User: The target is a bacterial DUF2089 domain-containing protein: MAAKRWIDLLGEEDLAFLKRFVLASGSLKELAQAYGISYPTVRLRLDRLIEKIKVLDSQEITSAFERTLRAQFAEGRIDEETLRVLLAAHRAEIGGSS

The starting antibody Fv, numbered sequentially along each chain, is: VH: QVQLQQSGPGLVKPSGTLSLTCAVSGASISRDDHWSWVRQSPGRGLEWIGGIYELVYAFYSPSLKSRVTMSVDQPKNQFSLHLTSVTAADTAVYYCARHLPDGDYWGQGTLVTVSS VL: DIQLTQSPSSLSVSVGDRVTITCRASQAVDDFLAWYQQKPGKAPKLLLYAADELASGVPSRFSGSGSGTDFTLTISSLQPEDFATYYCQHEDYIMFFGGGTKVEIK

Here is the predicted structure of the unmutated complex.
Amino acid sequence: MAAKRWIDLLGEEDLAFLKRFVLASGSLKELAQAYGISYPTVRLRLDRLIEKIKVLDSQEITSAFERTLRAQFAEGRIDEETLRVLLAAHRAEIGGSS
Amino acid sequence: QVQLQQSGPGLVKPSGTLSLTCAVSGASISRDDHWSWVRQSPGRGLEWIGGIYELVYAFYSPSLKSRVTMSVDQPKNQFSLHLTSVTAADTAVYYCARHLPDGDYWGQGTLVTVSS
Amino acid sequence: DIQLTQSPSSLSVSVGDRVTITCRASQAVDDFLAWYQQKPGKAPKLLLYAADELASGVPSRFSGSGSGTDFTLTISSLQPEDFATYYCQHEDYIMFFGGGTKVEIK
Repeated sequence: MAAKRWIDLLGEEDLAFLKRFVLASGSLKELAQAYGISYPTVRLRLDRLIEKIKVLDSQEITSAFERTLRAQFAEGRIDEETLRVLLAAHRAEIGGSS
Repeated sequence: QVQLQQSGPGLVKPSGTLSLTCAVSGASISRDDHWSWVRQSPGRGLEWIGGIYELVYAFYSPSLKSRVTMSVDQPKNQFSLHLTSVTAADTAVYYCARHLPDGDYWGQGTLVTVSS
Repeated sequence: DIQLTQSPSSLSVSVGDRVTITCRASQAVDDFLAWYQQKPGKAPKLLLYAADELASGVPSRFSGSGSGTDFTLTISSLQPEDFATYYCQHEDYIMFFGGGTKVEIK
């Protein structure tokens, strides 16, 4: 069974942003105008997408739950504290007692 | 047209909390918006306090970050600033702002004086 | 932290003069730099974004240039309504202003 590629794990909004970024040759100026948002906002979206791709492309992350949880963090749907608490709970549950 | 209307007390006692609200009309606060608070001490330059991006990402000036919080109330279409442990150095005109790539919307400004 | 150093801190000029204001960043900021105009008792007004793009409704006598660490705001022929204080600002999600340049009538 082949592992899913990181690009297959991105949502449609992320794929649209990535496509626009590539078609604009990396111009954040063009992206800000296309989205109608400020340059700092476009830069934040790019930085969050980069972190999401790093997580999803990591060979050290094999749990589908952990991968999903880290993707939710990168999307800004949960904060870092929530990510840490939920990951710790998940690892305790699957690792059992030692 | 989009308008930003500021409210909050203009006088705060030392060691108290400065609280300001920016009410938005003419548009709804959305995930795409970039909101900030900026202040200006009398006769001085502009100082960025912090910003909220995409409703959830808050960033603050390093010099104020231990004392400041900002929040968005989408149902009320408002965003707010709270600055704790104020001193006379926090006396300034405070502005809220909505940032777009080719233009900004600004509140009218609120002079907040920190005095006994 | 990025520090923005504006020069000069003030200018005395006449209507019709060419005005040049500089902003130097302590480290490279690419083209993510804005210019604001502020008149006494008023909120700041965006003039330029992305180093050289005019904000909506800004007259073409305003122009910007530069990249990396060194940026310039130019007013090609100063008008009476241009007497104000000008600020540069780094366009990052942690934003910093320059110290300002006051442009006053000679």

Model: All structures and binding outcomes here are computed predictions, not measurements.

User: Would VH Y53R/F59L be a step backward for this binder?

Model: Yes, predicted binding worsens sharply. In CDR-H2, VH Y53 rests against target P40, T41 and L44, and VH F59 also meets L44. The variant has no reliable bound structure, so the value of those rings is only an inference.

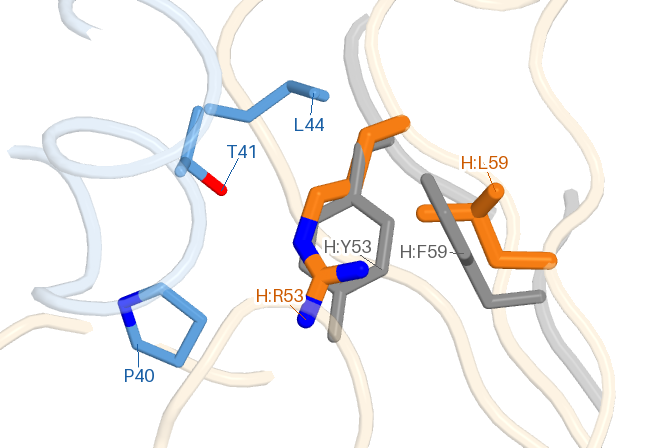
VH Y53R/F59L near target P40, T41 and L44, with old side chains gray, new ones orange and target residues blue. Dashes in these pictures mark polar contacts in a single prediction; the description keeps to bonds found in a majority of the models.

User: Can you tell me whether VH R31Y/E54N/Y57L with VL E91Y damages the interface?

Model: Yes, modelled binding suffers greatly. The substitutions remove the charges that pair with target E13 and R45, and replace side chains lying against target L44, R48, Y39 and P40. Where the new residues would sit is uncertain.

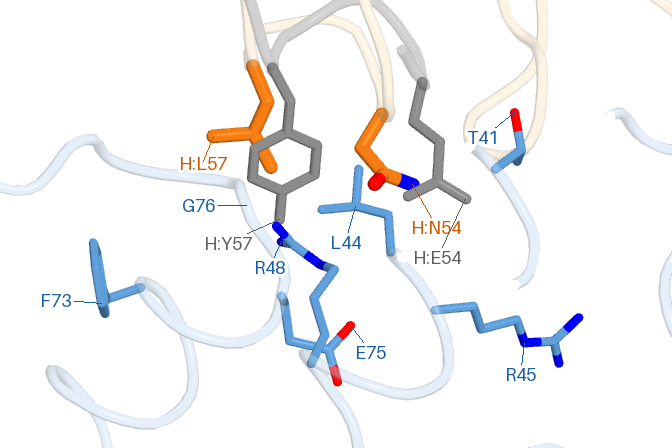
VH E54N/Y57L near target L44, R45, R48 and E75.

User: Does VH E54L/P101V reduce the binder's predicted affinity?

Model: No, it raises predicted affinity, and this becomes the template for the next step. VH L54 trades a salt bridge to target R45 for nonpolar contact with L44 and R45. In CDR-H3, VH V101 keeps the proline's contacts with target G36 and I37 and adds A32 and Q33. Broader packing may outweigh the losses, which include the VH R31 bridge to target E13, though neither substitution is tested alone.

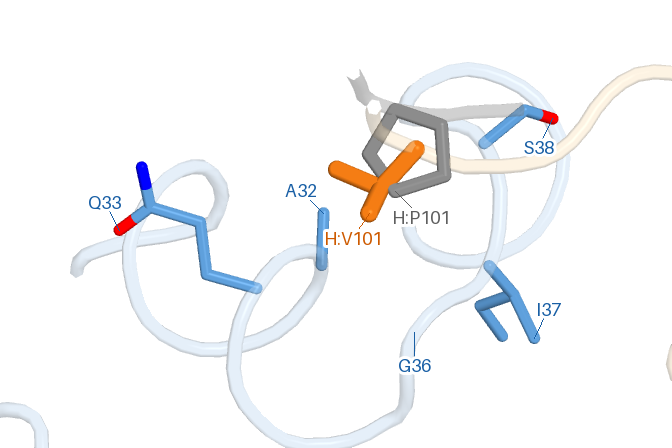
VH P101V beside target A32, Q33, G36 and I37.

User: Would VH Y57Q with VL Y49L/A50T/E53D be worth keeping?

Model: No, computed binding declines. VH Q57 still reaches target L44 and R48, but lacks the tyrosine's hydrogen bonds to the backbone of target A74, E75 and G76. VL L49 loses a hydrogen bond to target Q33. VL T50 only grazes target K29, while VL D53 keeps its salt bridge there. The missing hydrogen bonds are a plausible cause.

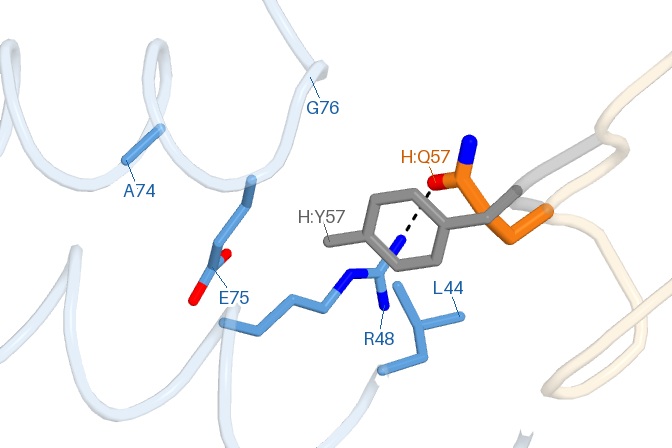
VH Y57Q with target L44, R48 and A74 to G76.

User: Does VH D32Y/L100G with VL F32Y/E91D strengthen modelled binding?

Model: No, it is predicted to get weaker. VH Y32 exchanges a salt bridge with target R45 for a hydrogen bond to E13 and contact with I37, and VH L54 also leaves R45. VH G100 stays peripheral, and both VL positions keep their partners, so releasing target R45 may be the cost.

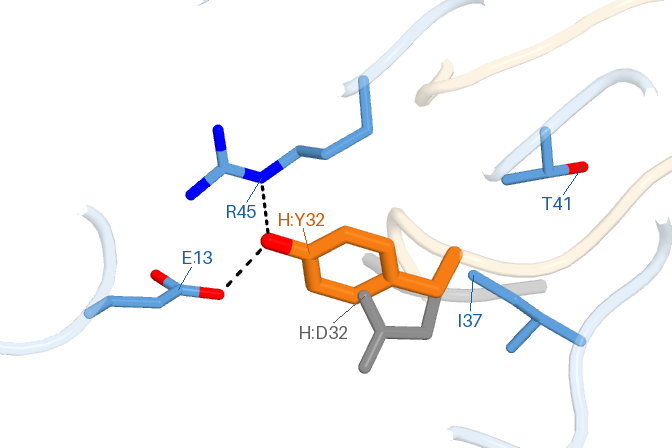
VH D32Y among target E13, I37, T41 and R45.

User: Does the variant with VH Y57G and VL Y93F lose predicted affinity?

Model: Yes, the predicted loss is large. VH G57 gives up all the tyrosine's contacts, and VH L54 and F59 come away from target L44. In CDR-L3, VL F93 still lies against target R43 and L44 and adds P40, but has no hydroxyl for D47. Uncovering the hydrophobic target L44 probably contributes.

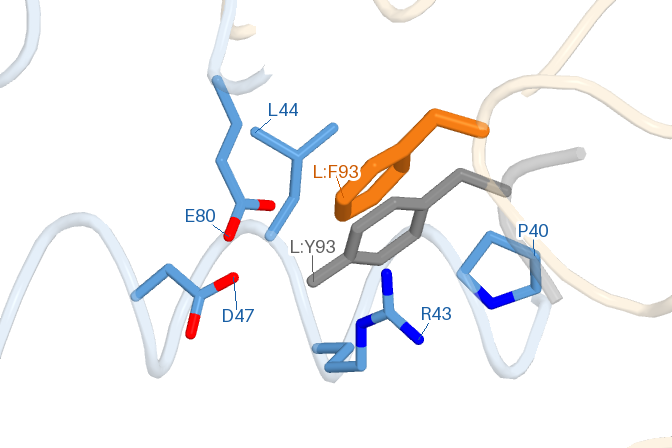
VL Y93F near target P40, R43, L44 and D47.

User: Would VH Y53R/L54G/F59M with VL Y93A set the binder back?

Model: Yes, computed binding is far worse. All four original side chains touch target L44, and glycine and alanine offer little surface to replace them. That suggests lost hydrophobic packing, although the variant cannot be placed with confidence.

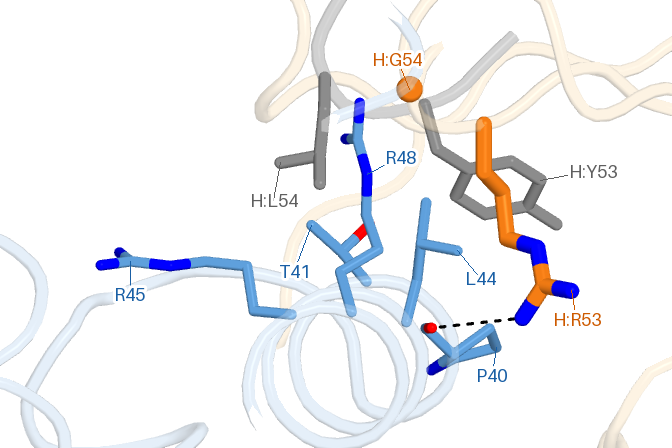
VH Y53R/L54G beside target P40, T41, L44 and R45.

User: Can you tell whether VL Y49L/Y93D harms the interface?

Model: Yes, binding is expected to suffer badly. The framework residue VL Y49 hydrogen-bonds to target Q33, while VL Y93 covers target R43 and L44 and bonds to D47. Neither replacement holds a lasting contact, and the aspartate may be repelled by target D47.

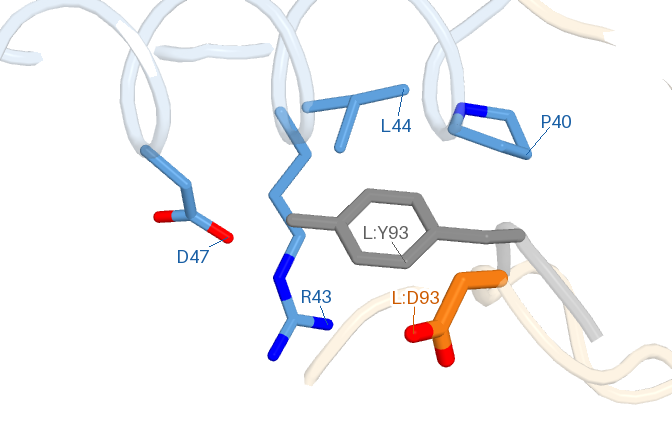
VL Y93D with target R43, L44 and D47.

User: Does VH Y57H with VL Y93D reduce computed affinity?

Model: Yes, computed affinity falls. The smaller ring of VH H57 retains target L44 and R48 but misses the backbone from A74 to G76, and VL D93 again finds no stable partner. Added contacts from VL F32 to target L28 and VL E91 to target Y39 apparently cannot compensate.

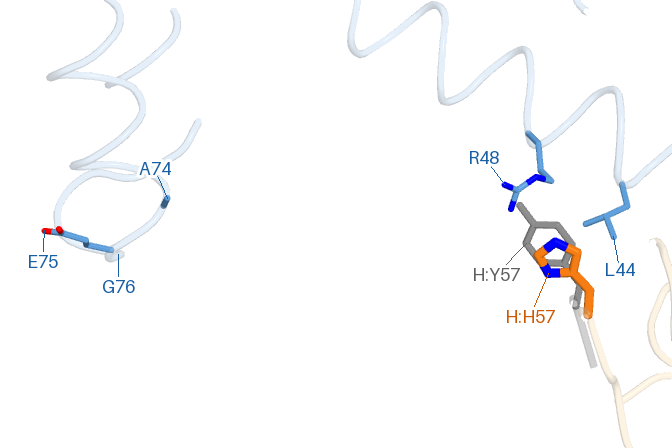
VH Y57H near target L44, R48 and A74 to G76.

User: If VH Y53R/Y57L with VL F32G/Y49H were adopted, would it be worth keeping?

Model: No, predicted binding declines steeply. Four aromatic residues change together, including VL F32 in CDR-L1, which leans on target Y39. No dependable complex emerges, as in the other steps containing VH Y53R. Arginine may suit that largely nonpolar patch poorly, but it never appears alone.

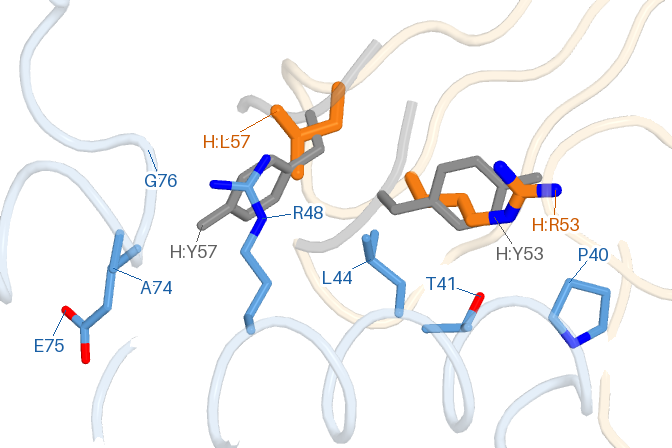
VH Y53R/Y57L among target P40, T41, L44 and R48.

User: Does VH V56G/V101Q strengthen predicted binding?

Model: No, modelled binding gets weaker. VH G56 loses the valine's contact with target G76. VH Q101 touches the same target residues as before, but the VL Y49 hydrogen bond to target Q33 disappears. A longer, polar side chain may disturb that neighbourhood, or glycine may loosen CDR-H2.

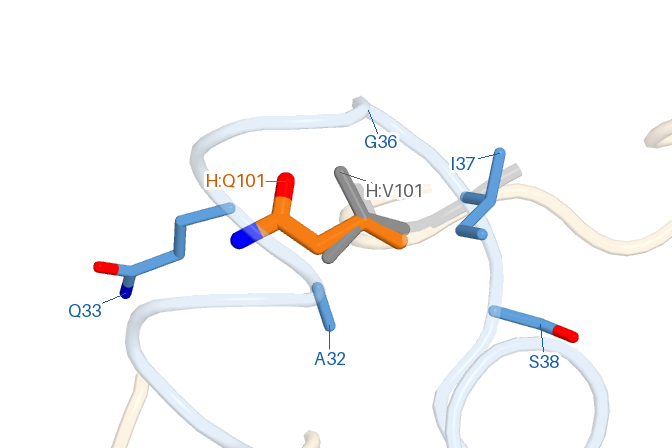
VH V101Q beside target A32, Q33, G36 and I37.

User: Does the VL Y49W/A50P variant lose modelled affinity?

Model: Yes, a great deal of predicted affinity is lost. VL W49 meets target Y39 instead of bonding to Q33. VL P50 stays against target K29, but the VL D52 salt bridge to that lysine breaks, and VH V101 leaves target I37. The bulky indole and rigid proline may distort the fit around CDR-L2.

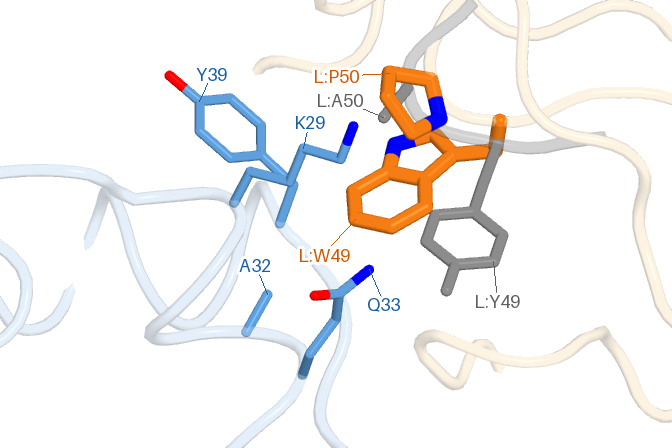
VL Y49W/A50P with target K29, A32, Q33 and Y39.

User: Would VH Y57D with VL E53A be a step backward?

Model: Yes, computed binding worsens. VH D57 keeps target L44 and forms a salt bridge with R48, but forfeits the tyrosine's backbone hydrogen bonds. VL A53 cannot pair with target K29 as the glutamate does. The new charge pair seems too little to repay both losses.

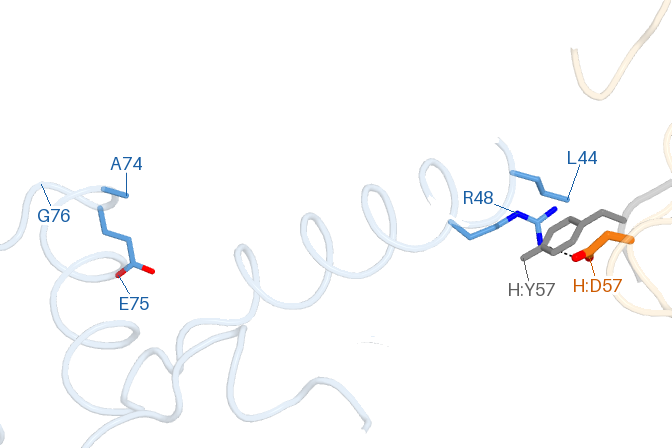
VH Y57D near target L44, R48 and A74 to G76.

User: Could you tell me whether VL F32L/Y93R damages the interface?

Model: Yes, binding is predicted to suffer. VL L32 keeps target Y39 and adds R43, while VL R93 keeps target L44, leaves R43 and forms a salt bridge with D47. These contacts look reasonable and do not explain the decline. Across the interface, however, VH H34 loses its packing against target S38 and P40, which may matter.

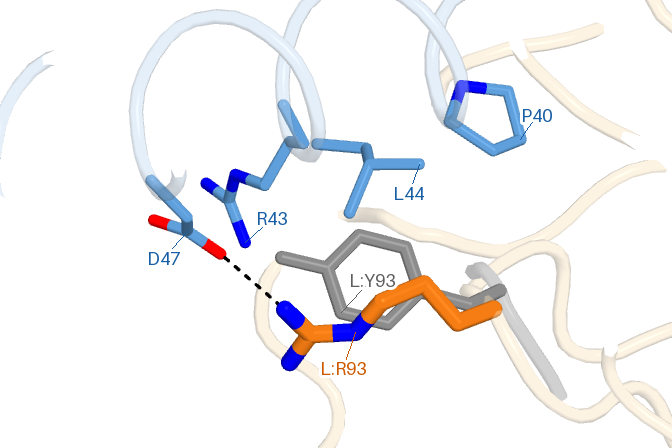
VL Y93R beside target P40, R43, L44 and D47.

User: Does VH F59S/L100F with VL F32N/D92L reduce expected affinity?

Model: Yes, it reduces predicted affinity. VH S59 no longer reaches target L44, VL N32 merely brushes target Y39 and R43, and VL L92 touches R43 without the former salt bridge. VH F100 remains marginal despite its size. Losing two rings and a charge pair probably outweighs new contacts from VL D31 and A50 to target Y39.

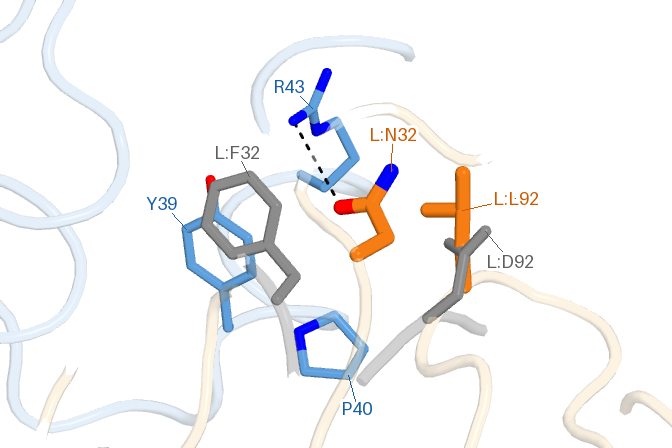
VL F32N/D92L near target Y39, P40 and R43.

User: Would VH D32S/W35L/F59Y/G103S be worth adopting?

Model: Yes, predicted binding improves, and this becomes the template. VH Y59 keeps a ring on target L44 and adds a hydrogen bond to R48. VH S32 gives up the salt bridge to target R45, while VH R31 regains its bridge to target E13 but sits near the like-charged R45. VH L54 shifts from target L44 to T41. VH L35 and S103 make no lasting target contact, so any effect is presumably indirect. The added hydroxyl is an appealing explanation, but no variant isolates it.

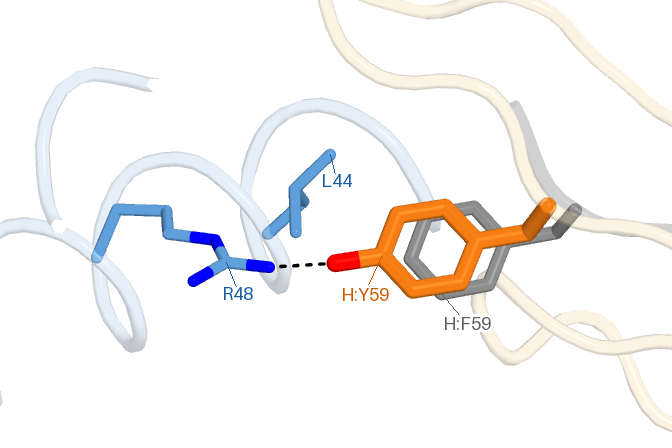
VH F59Y with target L44 and R48.

User: Does VH V56T/Y57E strengthen computed binding?

Model: No, it is predicted to weaken. VH T56 loses the valine's faint touch on target E75 and G76. VH E57 lies against target L44 and pairs with R48, but the backbone hydrogen bonds to target A74, E75 and G76 vanish. Again, a salt bridge appears a poor exchange for the tyrosine's reach.

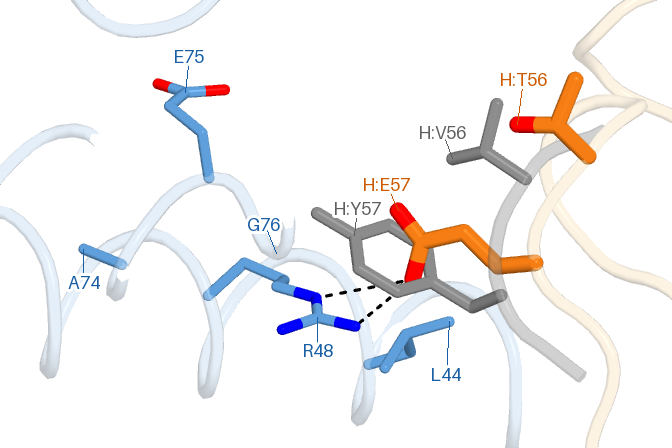
VH V56T/Y57E beside target L44, R48 and A74 to G76.

User: Which design comes out best overall?

Model: The design carrying VH D32S/W35L/E54L/F59Y/P101V/G103S, with VL unchanged. It is predicted to bind far better than the start, with moderate confidence in the modelled interface.

Its sequence is: VH: QVQLQQSGPGLVKPSGTLSLTCAVSGASISRSDHLSWVRQSPGRGLEWIGGIYLLVYAYYSPSLKSRVTMSVDQPKNQFSLHLTSVTAADTAVYYCARHLVDSDYWGQGTLVTVSS VL: DIQLTQSPSSLSVSVGDRVTITCRASQAVDDFLAWYQQKPGKAPKLLLYAADELASGVPSRFSGSGSGTDFTLTISSLQPEDFATYYCQHEDYIMFFGGGTKVEIK

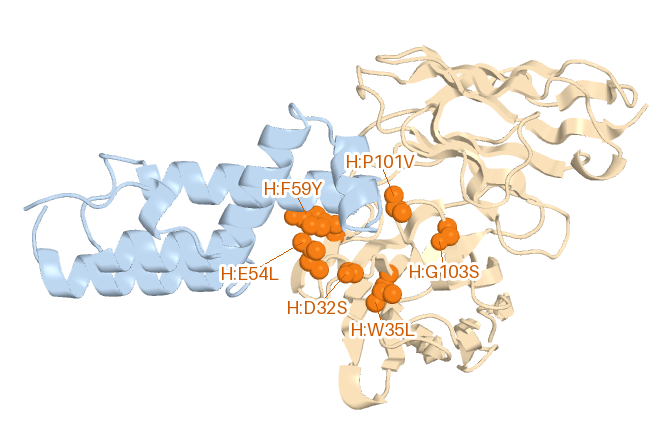
The final complex, with the target pale blue, the binder pale orange and side chains that differ from the start as orange spheres.

User: What does this target want from a binder?

Model: The predictions favor tyrosines around target L44, at VH 53, 57 and 59 and VL 93. Their rings supply packing, while VH Y57 hydrogen-bonds to the target backbone at A74 to G76, VH Y59 to target R48 and VL Y93 to target D47. They also favor aliphatic side chains at VH 54 and 101, a ring at VL 32 beside target Y39, and hydrogen bonds from VH H34 to target S38 and VL Y49 to target Q33. Acidic VL D52 and E53 complement target K29, as VL D92 does target R43.

The predictions argue against shrinking or charging the tyrosines, even for a new salt bridge, against removing those VL acids, and against tryptophan with proline at VL 49 and 50. Since every step combines substitutions, these preferences for individual positions remain inferences.